Client: The target is a DUF4174 domain-containing protein from Pseudobacteriovorax antillogorgiicola: MGPINFIANRAGLVKQGIDGGIMKIQWLLTISALGCLASVGQGKDLSSPLQKHQWQDRVIVIHHGGLKAPWLQSQWQSLQNKALENKDRHLVIYYCPEKSQECQVTTRDGKTRSAKLSAVLQEQLRLKQPSITLIGKDGGIKLQKHDFVKPEAVYTLIDGMPMRQQEMGR

The starting minibinder is: NSQDEEIEKLLKKLIKRFMKLRKEYQKNYHDEKIRKEMFEVAKQIKALIKKGPKFSKYYDAIKD

Consultant: Every structure and binding effect discussed here is inferred by computation rather than measured.

Client: What happens with Ala42Gln/Asp64Asn in the binder?

Consultant: It ranks far worse, with no reliable placement on the target. Ala42 originally rests against target Trp55. The binder's terminal Asp64 forms a salt bridge with target Arg58 and hydrogen bonds with target Lys137, Asp138 and Met163. Asparagine lacks that side-chain charge, though glutamine might also crowd the tryptophan.

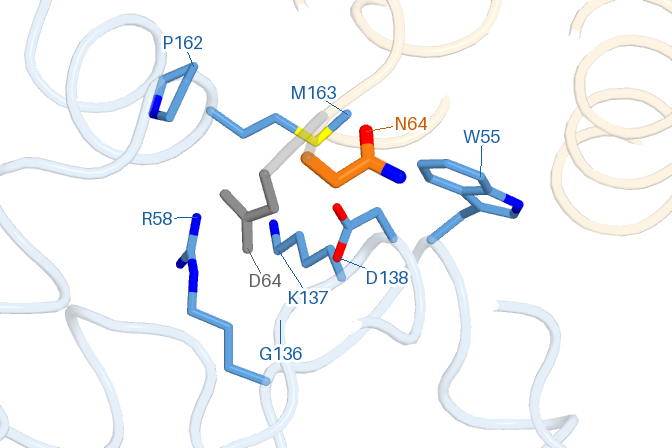
Asp64Asn on the earlier pose, with the old side chain gray, the new one orange and target residues, including Arg58 and Lys137, blue. Each close-up shows one of several predicted models, with close polar atoms joined by dashes; the text goes by what most predictions agree on, which may be fewer bonds.

Client: And Lys46Leu/Asp64Ser?

Consultant: The calculation strongly disfavors it, and the binding mode is again uncertain. Binder Lys46 has no lasting contact in the starting design, so suspicion falls on serine, which is short, neutral and unable to replace the salt bridge.

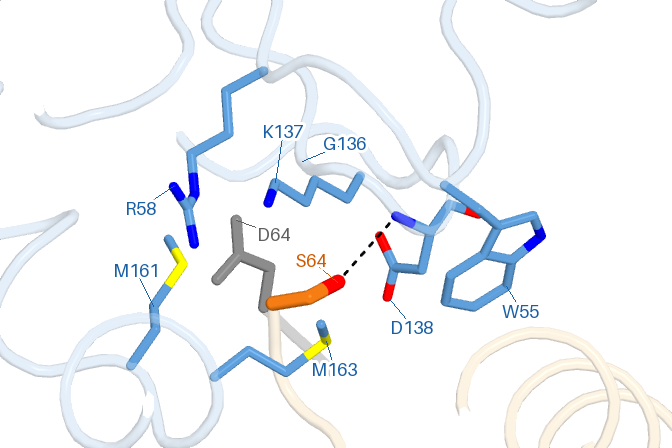
Asp64Ser near target Arg58, Lys137 and Asp138.

Client: How does Tyr25Trp/Glu40Asn fare?

Consultant: It ranks far worse. Binder Tyr25 lies against target Trp55 and Gln56; tryptophan keeps the Gln56 contact and hydrogen-bonds to the Trp55 backbone, while the binder shifts. Binder position 40 stays clear of the target. The larger ring may fit awkwardly, but the contacts leave the size of the drop unexplained.

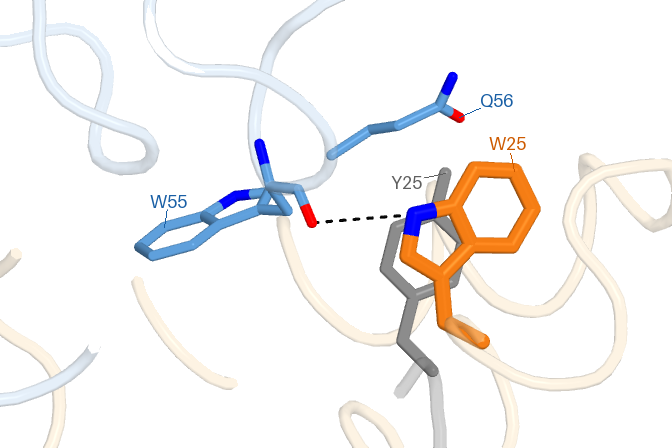
Tyr25Trp beside target Trp55 and Gln56.

Client: What about Lys50Ala/Asp60Ile?

Consultant: This ranks better and becomes the best design so far. Neither original residue holds the target, nor does Ala50, but Ile60 meets target Pro162, whose nonpolar ring suits a hydrocarbon side chain. The binder also moves, letting its Gln26 hydrogen-bond to target Arg108 and the Gln56 backbone. Either edit could contribute.

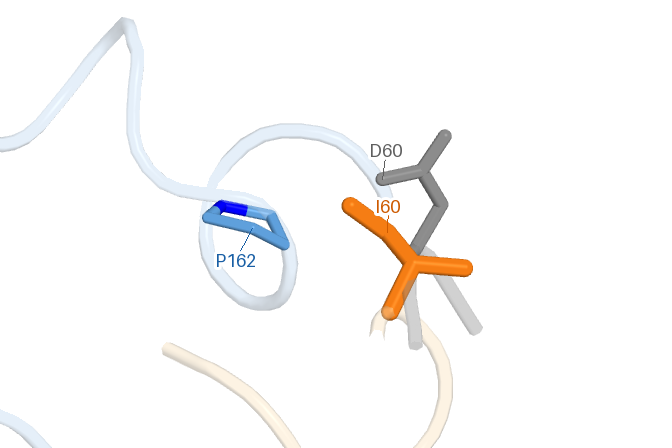
Asp60Ile with target Pro162.

Client: On that background, what does Gln26Asp/Phe39Ile do?

Consultant: The calculation favors it, so both edits join the best design so far. Asp26 gives up the glutamine's hydrogen bonds. Binder Phe39 was lying against charged target Asp45, whereas Ile39 nestles against target Gln54 and Trp55, plausibly a better home for a nonpolar group. In the adjusted pose, binder Tyr25 trades its contacts with target Lys52 and Trp55 for a hydrogen bond to Gln56, and binder Arg35 bonds to the backbone of target Gln51 and Gln54. Binder Arg22 also escapes the like charge of target Lys137.

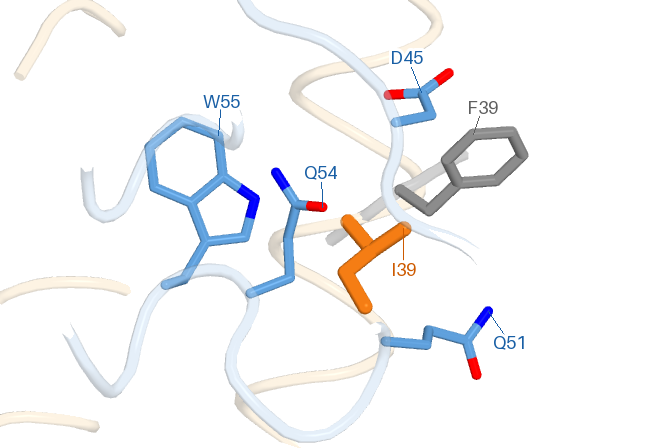
Phe39Ile among target Asp45, Gln54 and Trp55.

Client: How about Lys43Ala/Lys51Leu?

Consultant: That ranks worse. Binder Lys43 only grazes target Asp45, and neither replacement engages the target. As the pose moves, binder Ile39 leaves target Gln54, and binder Lys46 loses the bonds it now has to target Gly43 and Asp45. The cost may therefore be indirect.

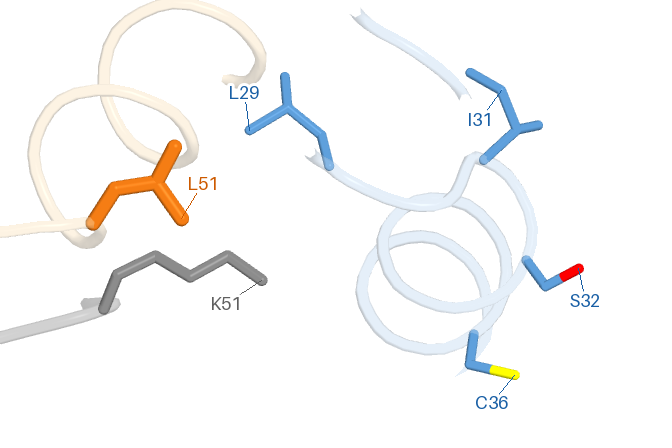
Lys51Leu with target Leu29, Ile31, Ser32 and Cys36.

Client: What comes of Arg35His/Lys51Arg?

Consultant: The pair is strongly disfavored. Binder His35 retains the arginine's contacts with target Lys52 and Gln54 but misses the Gln51 backbone, perhaps for lack of reach. Arg51 finds no partner. Binder Ile62 gains contact with target Trp55, but binder Ile39 slips off Gln54 and Trp55, and binder Tyr59 loses its hydrogen bond to target Gly43.

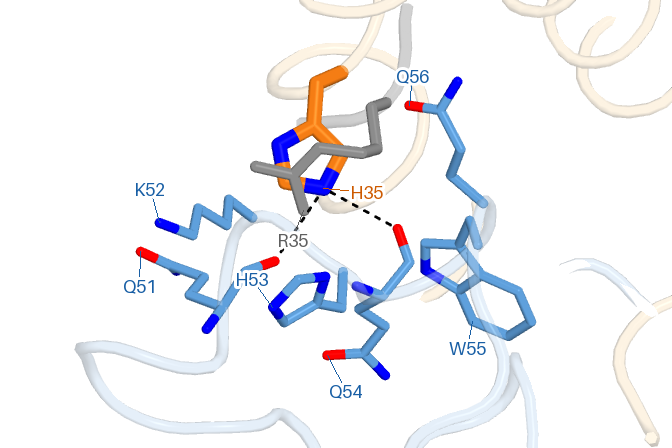
Arg35His beside target Gln51, Lys52 and Gln54.

Client: And Ile62Leu/Lys63Ile?

Consultant: It ranks worse. Binder Leu62 sits more fully against target Trp55 than isoleucine does, and Ile63 touches target Pro162 just as lysine does. However, the binder repositions, losing Arg35's backbone bonds and rearranging Tyr25's contacts. The added nonpolar contact apparently does not compensate.

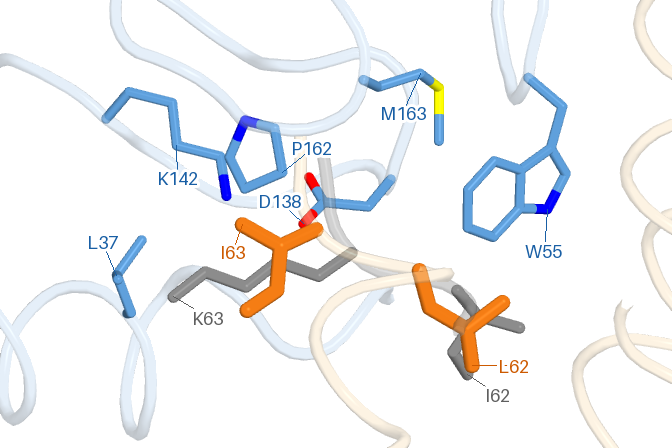
Ile62Leu/Lys63Ile near target Trp55 and Pro162.

Client: Where does Arg22Met/Lys51Leu land?

Consultant: It ranks far worse, without a dependable model of the complex. Binder Arg22 lies along target Met163 and hydrogen-bonds to Gln166. Methionine could mimic its nonpolar stem but not its polar tip, although Lys51Leu may share the blame.

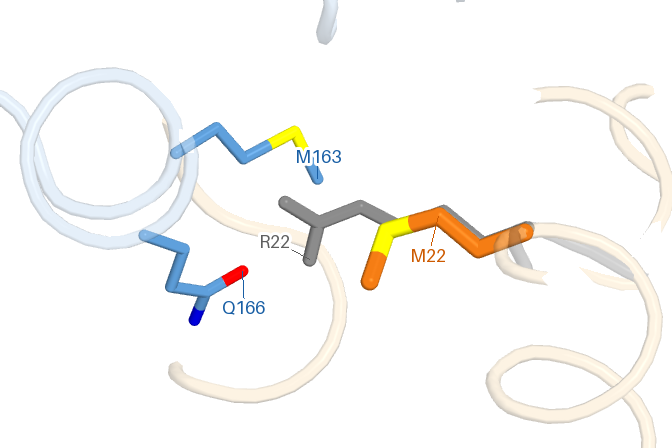
Arg22Met on the earlier pose, with target Met163 and Gln166.

Client: What is the effect of Tyr25Phe/Lys51Asn?

Consultant: The ranking is about level, so neither edit is kept. Binder Phe25 still leans on target Gln56 without the hydrogen bond, suggesting that the hydroxyl is dispensable. Binder Asn51 picks up target Trp27, which might offset binder Lys46 losing its bonds to target Gly43 and Asp45.

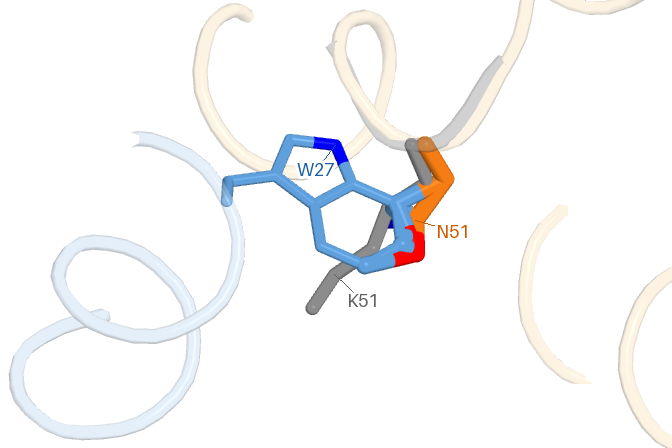
Lys51Asn with target Trp27, the old binder overlaid on the new pose.

Client: And Lys43Asn/Lys51Met?

Consultant: It ranks much the same, and the best design so far stands. Binder Asn43 drops the faint contact with target Asp45, while Met51 just brushes target Ile31. Neither lysine appears essential.

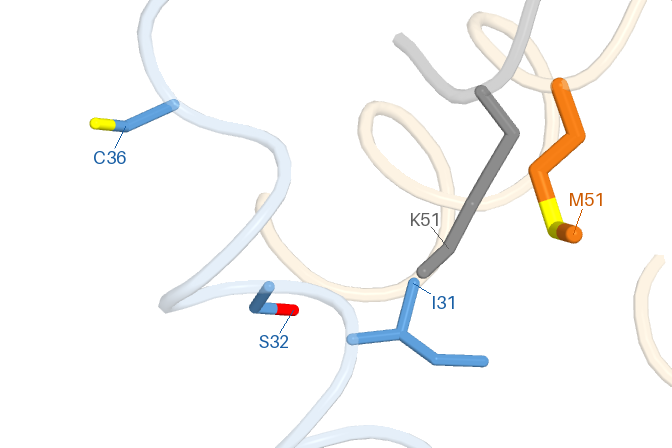
Lys51Met near target Ile31, Ser32 and Cys36.

Client: How does Arg17Ser/Ile62Lys do?

Consultant: The calculation disfavors it heavily and gives no trustworthy arrangement. Binder Arg17 has no stable partner, while Ile62 skims target Trp55, Asp138 and Met163. Lysine may bring unwelcome charge to that partly nonpolar spot, or serine may weaken the binder's first helix.

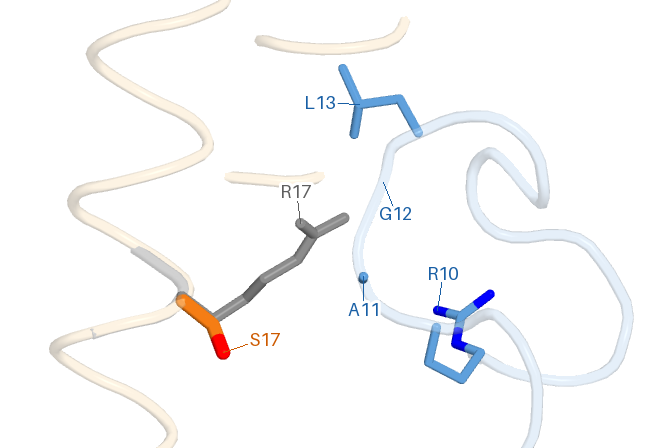
Arg17Ser on the earlier pose, near target Arg10 through Leu13.

Client: What about Tyr25Trp/Gln44Met?

Consultant: This ranks worse. Binder Trp25 again bonds to the target's Trp55 backbone, replacing tyrosine's bond to Gln56. Binder Met44 reaches target Leu29, where glutamine only brushes Ile25, but binder Lys46 loses its salt bridge. Both designs with Trp25 fall back, hinting that the ring is too large.

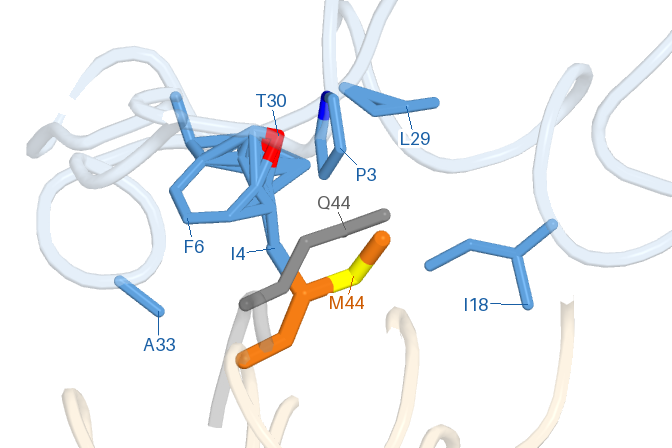
Gln44Met among target residues including Leu29, Thr30 and Ala33.

Client: And Arg35Trp/Asp64Leu?

Consultant: It ranks far worse, leaving the binder's placement unresolved. Tryptophan cannot readily copy binder Arg35's backbone bonds, and leucine cannot pair with target Arg58. Either loss could be enough.

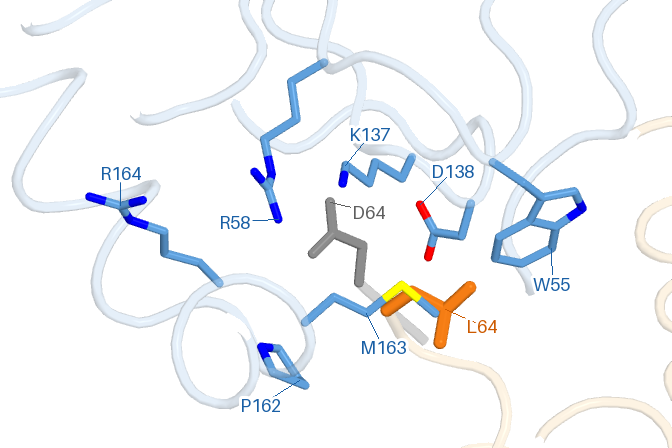
Asp64Leu on the earlier pose, near target Arg58, Lys137 and Met163.

Client: What does Ile34Met/Arg35Asp give?

Consultant: A far worse ranking. Binder position 34 stays out of contact. Asp35 bonds to target Gln56, abandoning Gln51, Lys52 and Gln54, probably because a carboxylate cannot donate hydrogen bonds to backbone carbonyls. Binder Arg22 gains a salt bridge with target Glu167, but binder Ile39 and Tyr59 both lose contacts.

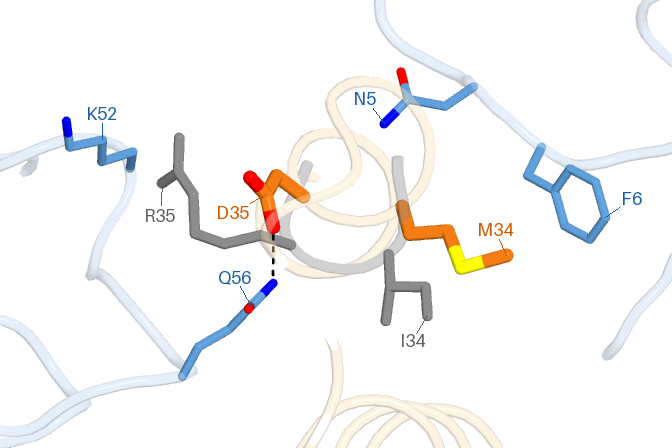
Ile34Met/Arg35Asp with target Lys52 and Gln56, the old binder overlaid on the new pose.

Client: How is Arg17Met/Asp64Phe judged?

Consultant: It is strongly disfavored, and no convincing complex emerges. Binder Arg17 has no persistent contact to lose, while Phe64 puts a bulky, uncharged ring in aspartate's polar site. Every design replacing Asp64 ranks far worse, which points to that position even though each carries another edit.

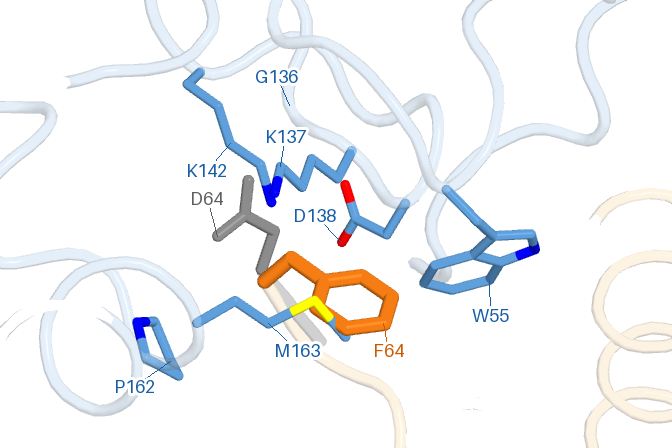
Asp64Phe on the earlier pose, near target Lys137, Asp138 and Met163.

Client: What happens with Glu37Gln/Lys51Leu?

Consultant: It ranks far worse. Binder position 37 is away from the target before and after, and Leu51 merely skims target Cys36. The pose moves, but the contacts do not explain the drop.

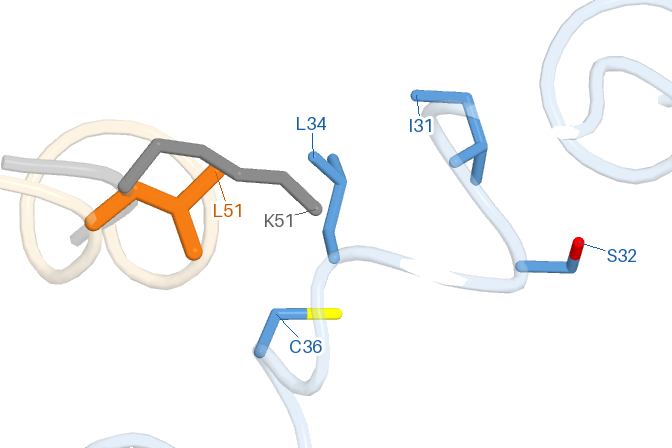
Lys51Leu near target Ile31, Leu34 and Cys36.

Client: And Ile39Phe/Lys51Leu?

Consultant: The calculation disfavors it. Binder Phe39 returns to target Asp45, leaving Gln54 and Trp55, while Leu51 makes no lasting contact. Binder Arg35 loses its backbone bonds, and binder Tyr25 its earlier bond to target Gln56. This partly reverses the rearrangement seen with Gln26Asp/Phe39Ile and supports isoleucine, though every design with Leu51 ranks worse too.

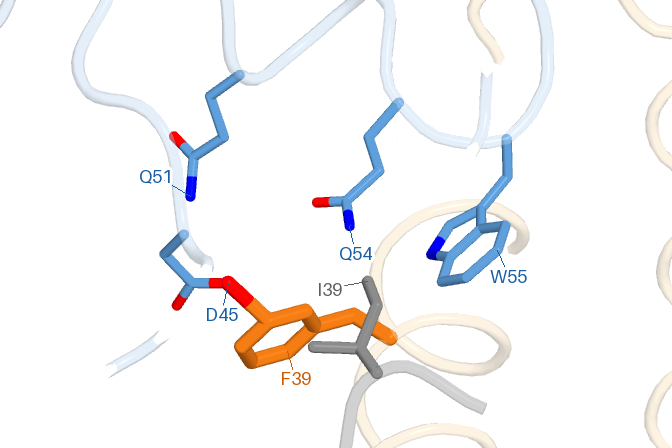
Ile39Phe among target Asp45, Gln54 and Trp55.

Client: Which design is best overall?

Consultant: The one from the fifth step, carrying Gln26Asp/Phe39Ile/Lys50Ala/Asp60Ile. It ranks far better than the start, and its interface is predicted with confidence, although the Ile60 contact with target Pro162 is no longer a clear feature.

Its sequence is: NSQDEEIEKLLKKLIKRFMKLRKEYDKNYHDEKIRKEMIEVAKQIKALIAKGPKFSKYYIAIKD

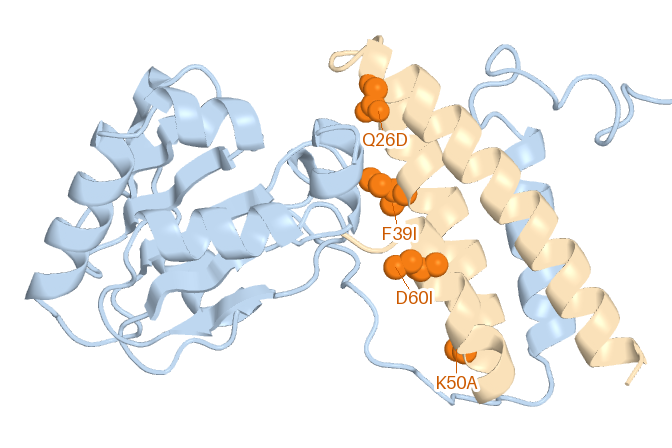
The final complex, with the target pale blue, the binder pale orange and side chains that differ from the start as orange spheres.

Client: So what does this target want from a binder?

Consultant: The predictions favor aspartate at binder position 64, paired with target Arg58 and hydrogen-bonded to Lys137, Asp138 and Met163. They favor nonpolar cover for target Trp55, supplied by binder Phe18, Met38, Ile39 and Ala42. Long hydrogen-bond donors suit binder positions 35 and 22, where arginines reach the target's Gln51 and Gln54 backbone and Gln166, respectively. Binder position 25 appears to take tyrosine or phenylalanine against target Gln56, while binder Lys46 and Tyr59 add polar contacts around target Gly43 and Asp45.

The predictions argue against replacing binder Asp64, Arg35 or Arg22, and against tryptophan at binder position 25, phenylalanine at 39, leucine at 51 and lysine at 62. Because all edits come in pairs, these preferences are inferences, firmest where the pattern repeats, as it does for Asp64 and Arg35.